Student: The target is a bacterial mRNA interferase: MATFVPRKGDFVELSFRPDHGHEQHGRRPALVVSNDLFQRATGLCVVCPITRTDRKHPFHVPIPAGLGVDGVVLTDQVRSVDARAREARRLGRAPDALLDEVLAILDAVLF
The starting nanobody, numbered sequentially, is: QVQLQESGGGLVQAGGSLRLSCAASGNTRRLSPMGWYRQAPGKEREFVAAIYLTGTTNYADSVKGRFTISRDNAKNTVYLQMNSLKPEDTAVYYCASVVYNYWGQGTQVTVSS

Predicted structure:
Amino acid sequence: MATFVPRKGDFVELSFRPDHGHEQHGRRPALVVSNDLFQRATGLCVVCPITRTDRKHPFHVPIPAGLGVDGVVLTDQVRSVDARAREARRLGRAPDALLDEVLAILDAVLF
Amino acid sequence: QVQLQESGGGLVQAGGSLRLSCAASGNTRRLSPMGWYRQAPGKEREFVAAIYLTGTTNYADSVKGRFTISRDNAKNTVYLQMNSLKPEDTAVYYCASVVYNYWGQGTQVTVSS
Repeated sequence: MATFVPRKGDFVELSFRPDHGHEQHGRRPALVVSNDLFQRATGLCVVCPITRTDRKHPFHVPIPAGLGVDGVVLTDQVRSVDARAREARRLGRAPDALLDEVLAILDAVLF
Repeated sequence: QVQLQESGGGLVQAGGSLRLSCAASGNTRRLSPMGWYRQAPGKEREFVAAIYLTGTTNYADSVKGRFTISRDNAKNTVYLQMNSLKPEDTAVYYCASVVYNYWGQGTQVTVSS
């Protein structure tokens, strides 16, 4: 049984909890934005969900073509998750430019 | 800390072209995404185009195929090439980094029929 440990910049697939009374599709992509120290110390990771619906919102960052993950990174939906409990699987790595843009927007939101 | 200066507006005949420029100065290292917005008289400001650090671009449906946003990182300048202009494109055009709430003063574009 292989243990996957998320790293900053990983595209991952995660199980999301179904809402009561809603039809939920359980697995969605996300971008890991937390560093290794945080993840080792807490057992959690911080992610931005990814969706295929692009509403051209300034806080949503389009993913470049050709990466095997399509859509936009939702910086406005950043959240802390237990990646193991959500059965995380690595889908690939984000290019540095994409990660840098997401981190810059999170910085603008927080400070 | 950041100043945005638009230029390149003017009067043009329908079917013509203009190129808008947006020069950024100050602390510009994290100035992304950059975009263009426009406001016609009596209307709300509307999205036109955006460019991201990845090079990815987005356009409003009304301008797709006619307008092109680009960036020259060496000059800290973002451009909007506007082709096949229509009277409906008449507006004040603003350069912006909306995430940081930085806006230029606007440049007038007038398209005559």
Where do they meet?

Tutor: The nanobody covers the target's D54 to P64 stretch and the helix from A97 to A108. All structures and outcomes here are computed, not measured, and real binding may differ. Each variant is compared with the baseline, the best design so far.

Student: Does the S32->A variant in CDR1 outperform the starting design?

Tutor: Yes, in the prediction, and it becomes the baseline. Serine hydrogen-bonded to target E101, while alanine only grazes it. That bond looks dispensable, though the contacts don't explain the gain.

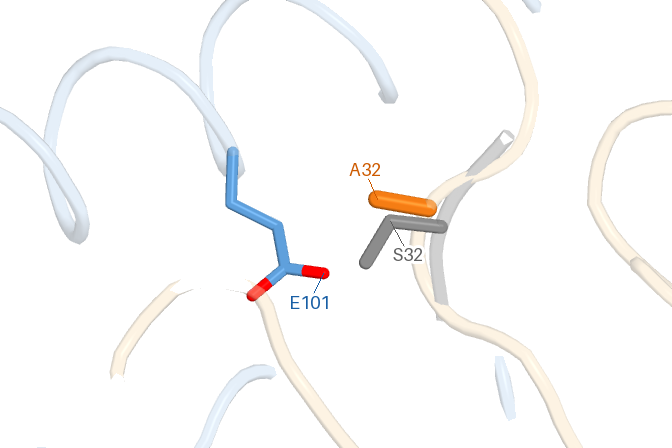
S32->A beside target E101, with the old side chain gray, the new one orange and target residues blue. Each close-up shows one of several predicted models, with close polar atoms joined by dashes; only those that persist from model to model count as bonds in the text.

Student: Is Y100->I in CDR3 expected to bind less well than the baseline?

Tutor: Yes, weaker binding is predicted. Tyrosine lay against target A108 and hydrogen-bonded to the backbone of A104. Isoleucine gets no reliable placement, perhaps lacking the ring's reach.

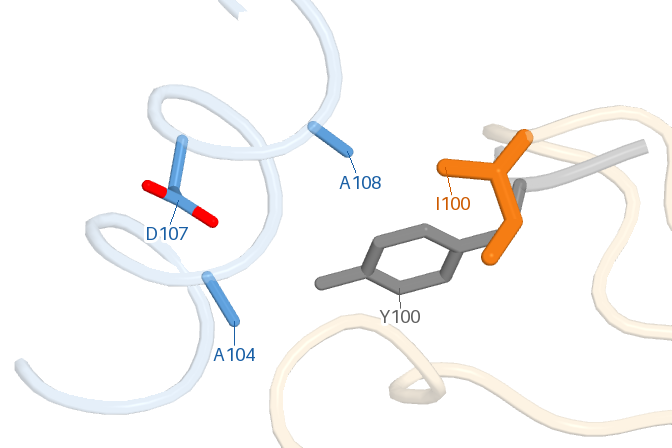
Y100->I with target A104, D107 and A108.

Student: Would I regret ordering R30->S, V99->I and Y100->L together?

Tutor: Probably; predicted binding worsens. In the baseline, R30 forms a salt bridge with target D107, V99 touches F59 and I105, and Y100 meets the helix. The variant's pose is uncertain, and no single swap can be blamed.

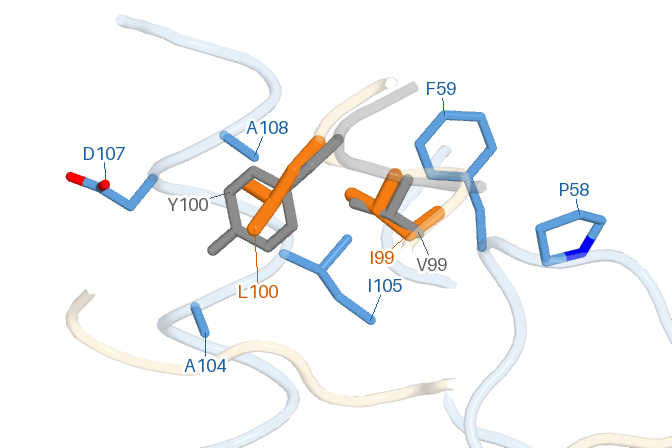
V99->I and Y100->L with target P58, F59, A104, I105, D107 and A108.

Student: Tell me if Y52->D in CDR2 compromises binding.

Tutor: Yes, severely, the model says. Tyrosine rested on target V61, P62 and E101, and no convincing complex forms with aspartate. It likely covers too little of that greasy patch and may repel E101.

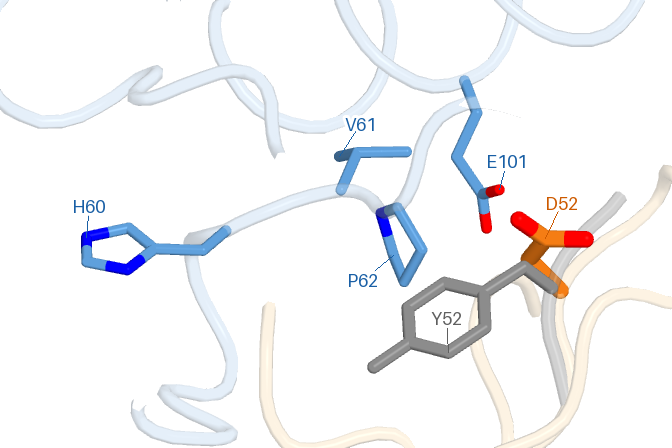
Y52->D overlaid on the baseline pose, with target H60, V61, P62 and E101.

Student: Would R29->S with R30->K in CDR1 hurt how this binder sticks?

Tutor: No, they're predicted to help, and both carry forward. Position 29 has no stable contact either way, and lysine merely brushes target D107, where arginine made a salt bridge. The contacts leave this gain unexplained.

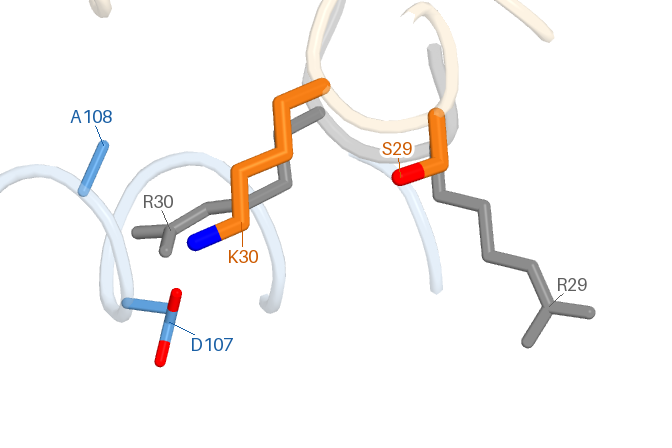
R29->S and R30->K with target D107 and A108.

Student: Would P33->N, L53->F and V98->P be a step backward?

Tutor: No, a predicted step forward, giving a new baseline. P33 leaned on target E101 and I105. Asparagine hydrogen-bonds to the backbone of P58, and its own backbone, now with the NH that proline lacks, bonds to E101. F53 keeps leucine's contacts with D100 and E101 and adds A97. P98 touches P58 as valine did, and binder Y100 gains a hydrogen bond to D107. The credit belongs to the set.

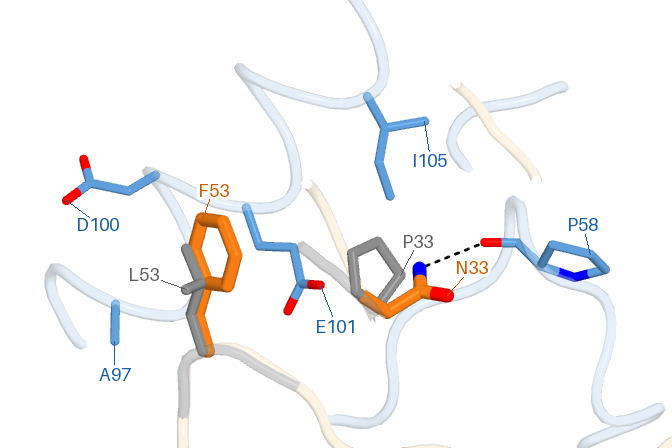
P33->N and L53->F with target P58, A97, D100, E101 and I105.

Student: Does Y52->L outperform that baseline?

Tutor: No, it's predicted to underperform badly. Tyrosine's fit over target V61, P62 and E101 gives way to an uncertain pose. Hydrophobicity alone seems insufficient, so the ring's shape may matter.

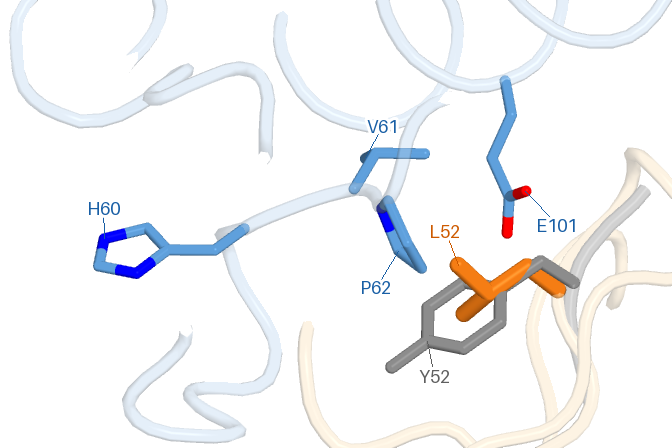
Y52->L overlaid on the baseline pose, with target H60, V61, P62 and E101.

Student: Is N33->M expected to bind less well?

Tutor: Yes, much weaker binding is predicted. Methionine touches target P58 and keeps the backbone bond to E101, but cannot donate asparagine's hydrogen bond to P58. Binder Y100 also lets go of D107. The polar amide appears important.

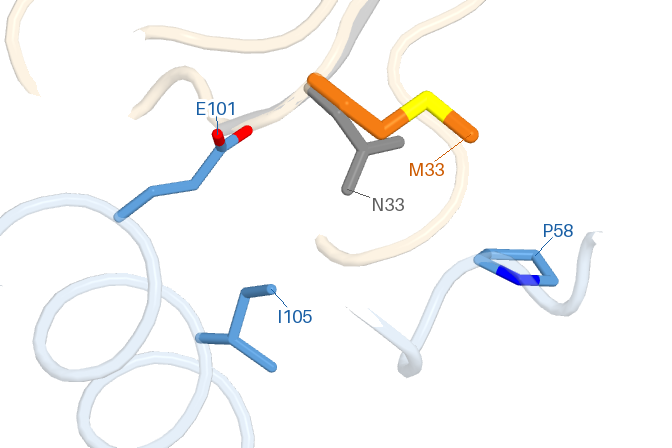
N33->M with target P58, E101 and I105.

Student: Is F53->L something I'd regret ordering?

Tutor: Not really; predicted binding is about the same, so F53 stays. Leucine loses target A97 but retains D100 and E101. Elsewhere, binder A32 gains I105, while K30's salt bridge to D107, present in this baseline, disappears along with Y100's hydrogen bonds to A104 and D107. Those links seem to count for little.

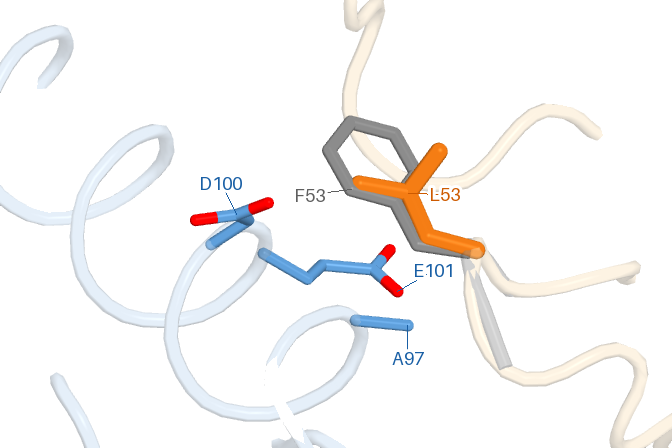
F53->L with target A97, D100 and E101.

Student: Tell me if N101->G in the binder's CDR3 compromises binding.

Tutor: It doesn't; it strengthens predicted binding and joins the baseline. Neither residue holds a contact with the target. However, binder A32 settles against target E101 and I105, and N33 against P58, while those same K30 and Y100 links go. Glycine's flexibility may let the loops seat differently.

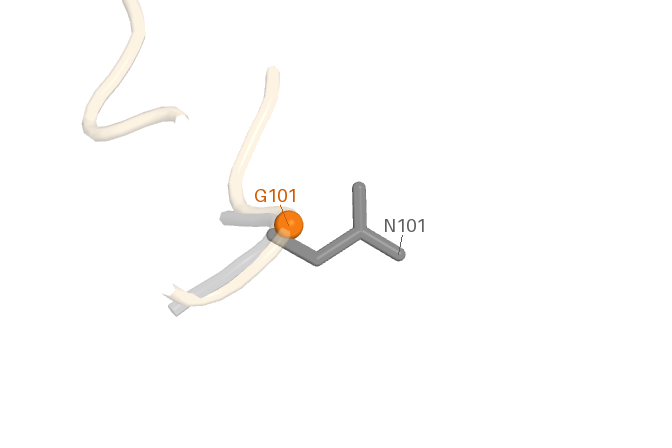
N101->G, with no target residue close enough to be drawn.

Student: Would N33->S with F53->L hurt binding?

Tutor: Yes, they're predicted to hurt a lot. Serine keeps the backbone bond to target E101 but loses P58 entirely. L53 gives up A97, and A32 leaves I105. Since F53->L was neutral on an earlier baseline, I suspect the short serine, though it isn't isolated here.

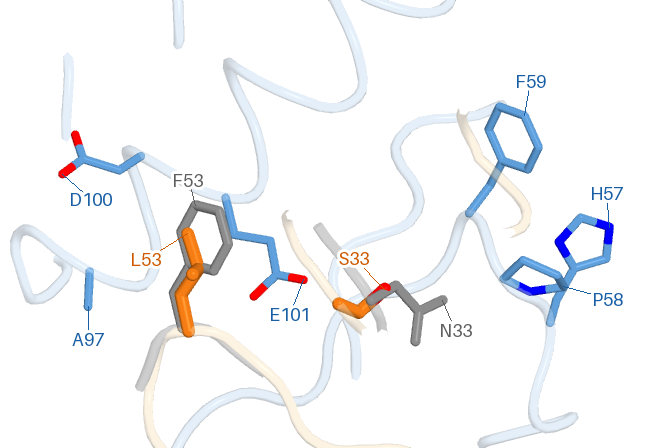
N33->S and F53->L with target H57, P58, F59, A97, D100 and E101.

Student: Would N33->R be a step backward?

Tutor: Yes, modelled binding worsens sharply, with no dependable pose. Arginine can donate hydrogen bonds, but is probably too long for the space where asparagine links target P58 and E101.

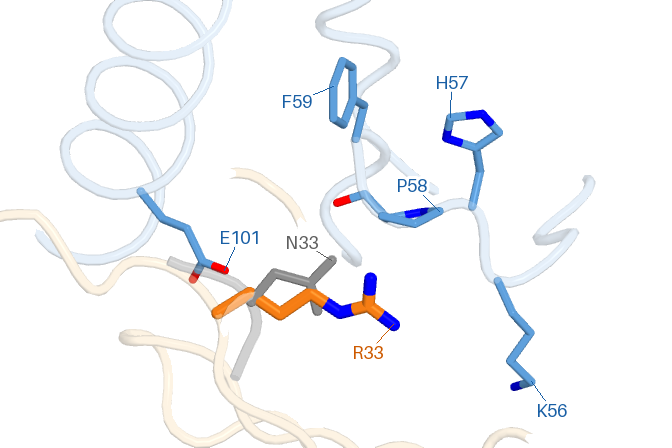
N33->R with target K56, H57, P58, F59 and E101.

Student: Does A32->G with F53->L outperform the baseline?

Tutor: No, it underperforms in the prediction. Glycine loses alanine's hold on target E101 and I105, and L53 keeps only E101. Binder N33 also loses its snug fit against P58 and its backbone bond to E101. Alanine's methyl may steady this region, but the swaps came together.

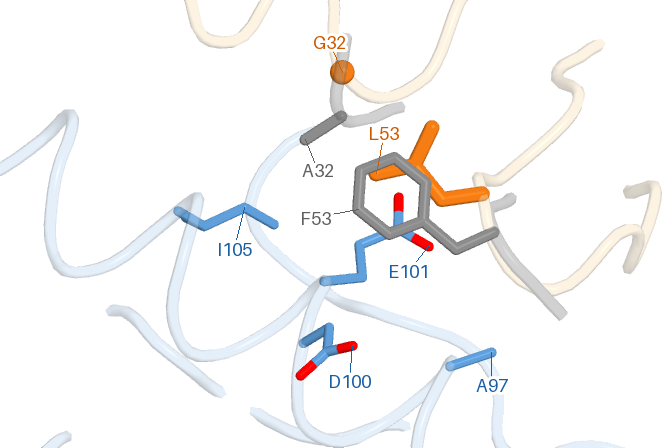
A32->G and F53->L with target A97, D100, E101 and I105.

Student: Is the variant with F53->L, T56->I and N58->D, all in CDR2, expected to bind less well?

Tutor: Yes, far weaker binding is predicted. L53 loses target A97, while I56 extends threonine's P62 contact to I63 and P64. N58 hydrogen-bonded to target D54 and K56; aspartate forms a salt bridge with K56 but puts negative charge beside D54. That repulsion could contribute, although no swap is singled out.

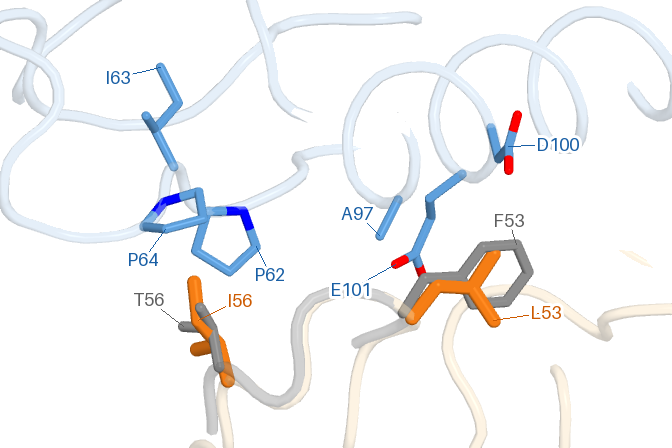
F53->L and T56->I with target P62, I63, P64, A97, D100 and E101.

Student: Would I regret ordering V99->Y in CDR3?

Tutor: Probably; predicted binding gets much worse. Valine nestled among target P58, F59 and I105. With tyrosine the model can't settle on a complex, suggesting the ring overfills that spot.

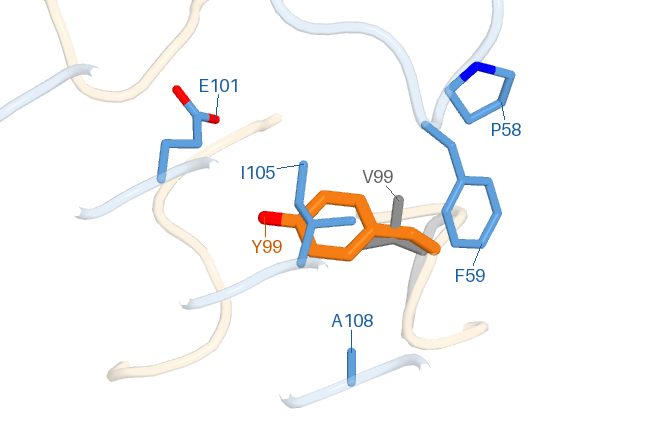
V99->Y overlaid on the baseline pose, with target P58, F59, E101, I105 and A108.

Student: Tell me if F53->N with N58->W compromises binding.

Tutor: Yes, predicted binding is badly compromised, and the placement is unreliable. Asparagine offers less cover than F53 gave target A97, D100 and E101, and bulky tryptophan is unlikely to reproduce N58's bonds to D54 and K56. Either or both could be responsible.

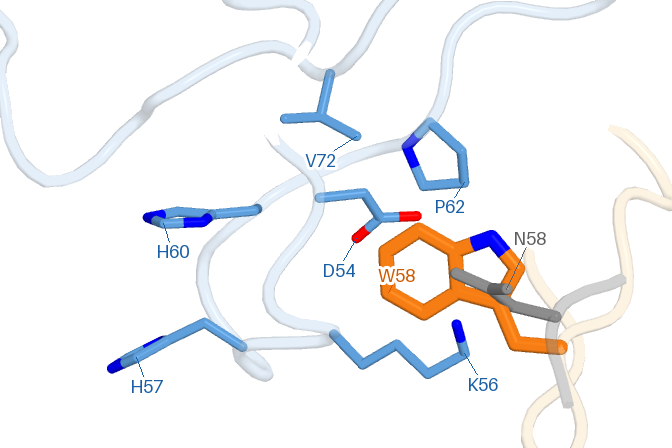
N58->W with target D54, K56, H57, H60, P62 and V72.

Student: Would T56->I with N58->K hurt binding?

Tutor: Yes, they're predicted to hurt greatly. T56 touched target P62 and N58 bonded to D54 and K56, but now no trustworthy pose emerges. Lysine might repel K56, as aspartate might repel D54. Both those variants also carry T56->I, however, so it could be the cause.

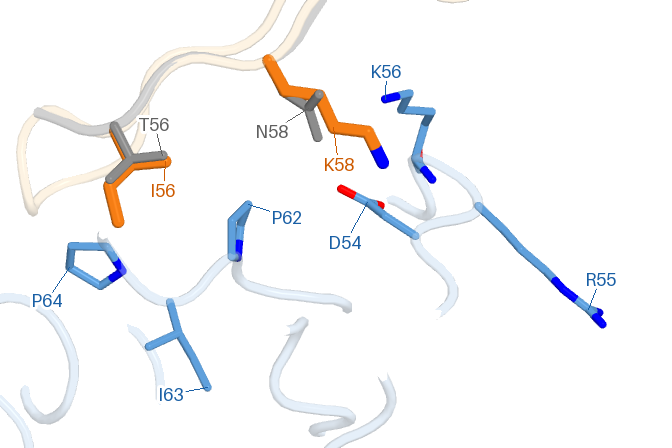
T56->I and N58->K overlaid on the baseline pose, with target D54, R55, K56, P62, I63 and P64.

Student: Would Y52->R be a step backward?

Tutor: Yes, a large one in the prediction. Arginine could in principle pair with target E101, yet no credible pose results. Like aspartate and leucine, it lacks the aromatic face that seems to suit V61 and P62.

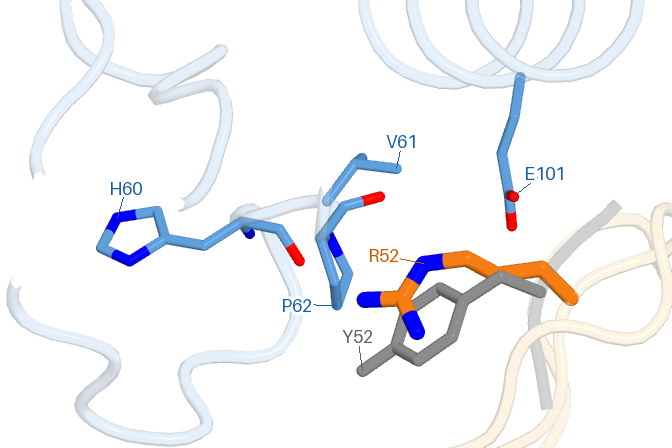
Y52->R overlaid on the baseline pose, with target H60, V61, P62 and E101.

Student: Which design comes out best?

Tutor: The baseline carrying R29->S, R30->K, S32->A, P33->N, L53->F, V98->P and N101->G. It's predicted to bind far better than the start, with a confidently modelled interface.

Its sequence is: QVQLQESGGGLVQAGGSLRLSCAASGNTSKLANMGWYRQAPGKEREFVAAIYFTGTTNYADSVKGRFTISRDNAKNTVYLQMNSLKPEDTAVYYCASPVYGYWGQGTQVTVSS

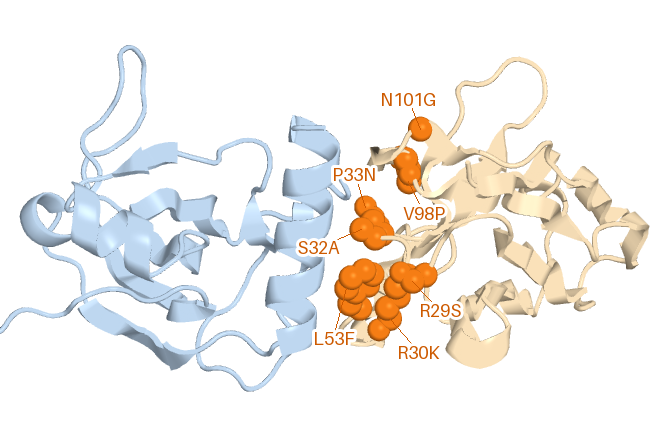
The final complex, with the target pale blue, the binder pale orange and side chains that differ from the start as orange spheres.

Student: So what does this target want from a binder?

Tutor: The predictions favor close-fitting side chains around target P58 to P62, E101 and I105. On the binder, that means tyrosine at 52 over V61 and P62, asparagine at 33 reaching the P58 backbone, and compact valine at 99 against P58, F59 and I105. Alanine suits 32, phenylalanine or leucine suits 53, and tyrosine at 100 beside A108 beats isoleucine. Glycine at 101 appears to help indirectly.

They also favor keeping binder T56 and N58, with neutral asparagine between the target's oppositely charged D54 and K56, though that evidence comes from combined swaps. Avoid nonaromatic replacements at 52, longer or shorter side chains at 33, and a bulky ring at 99. Links to target D107 look expendable, and an extra salt bridge or contact doesn't guarantee better predicted binding.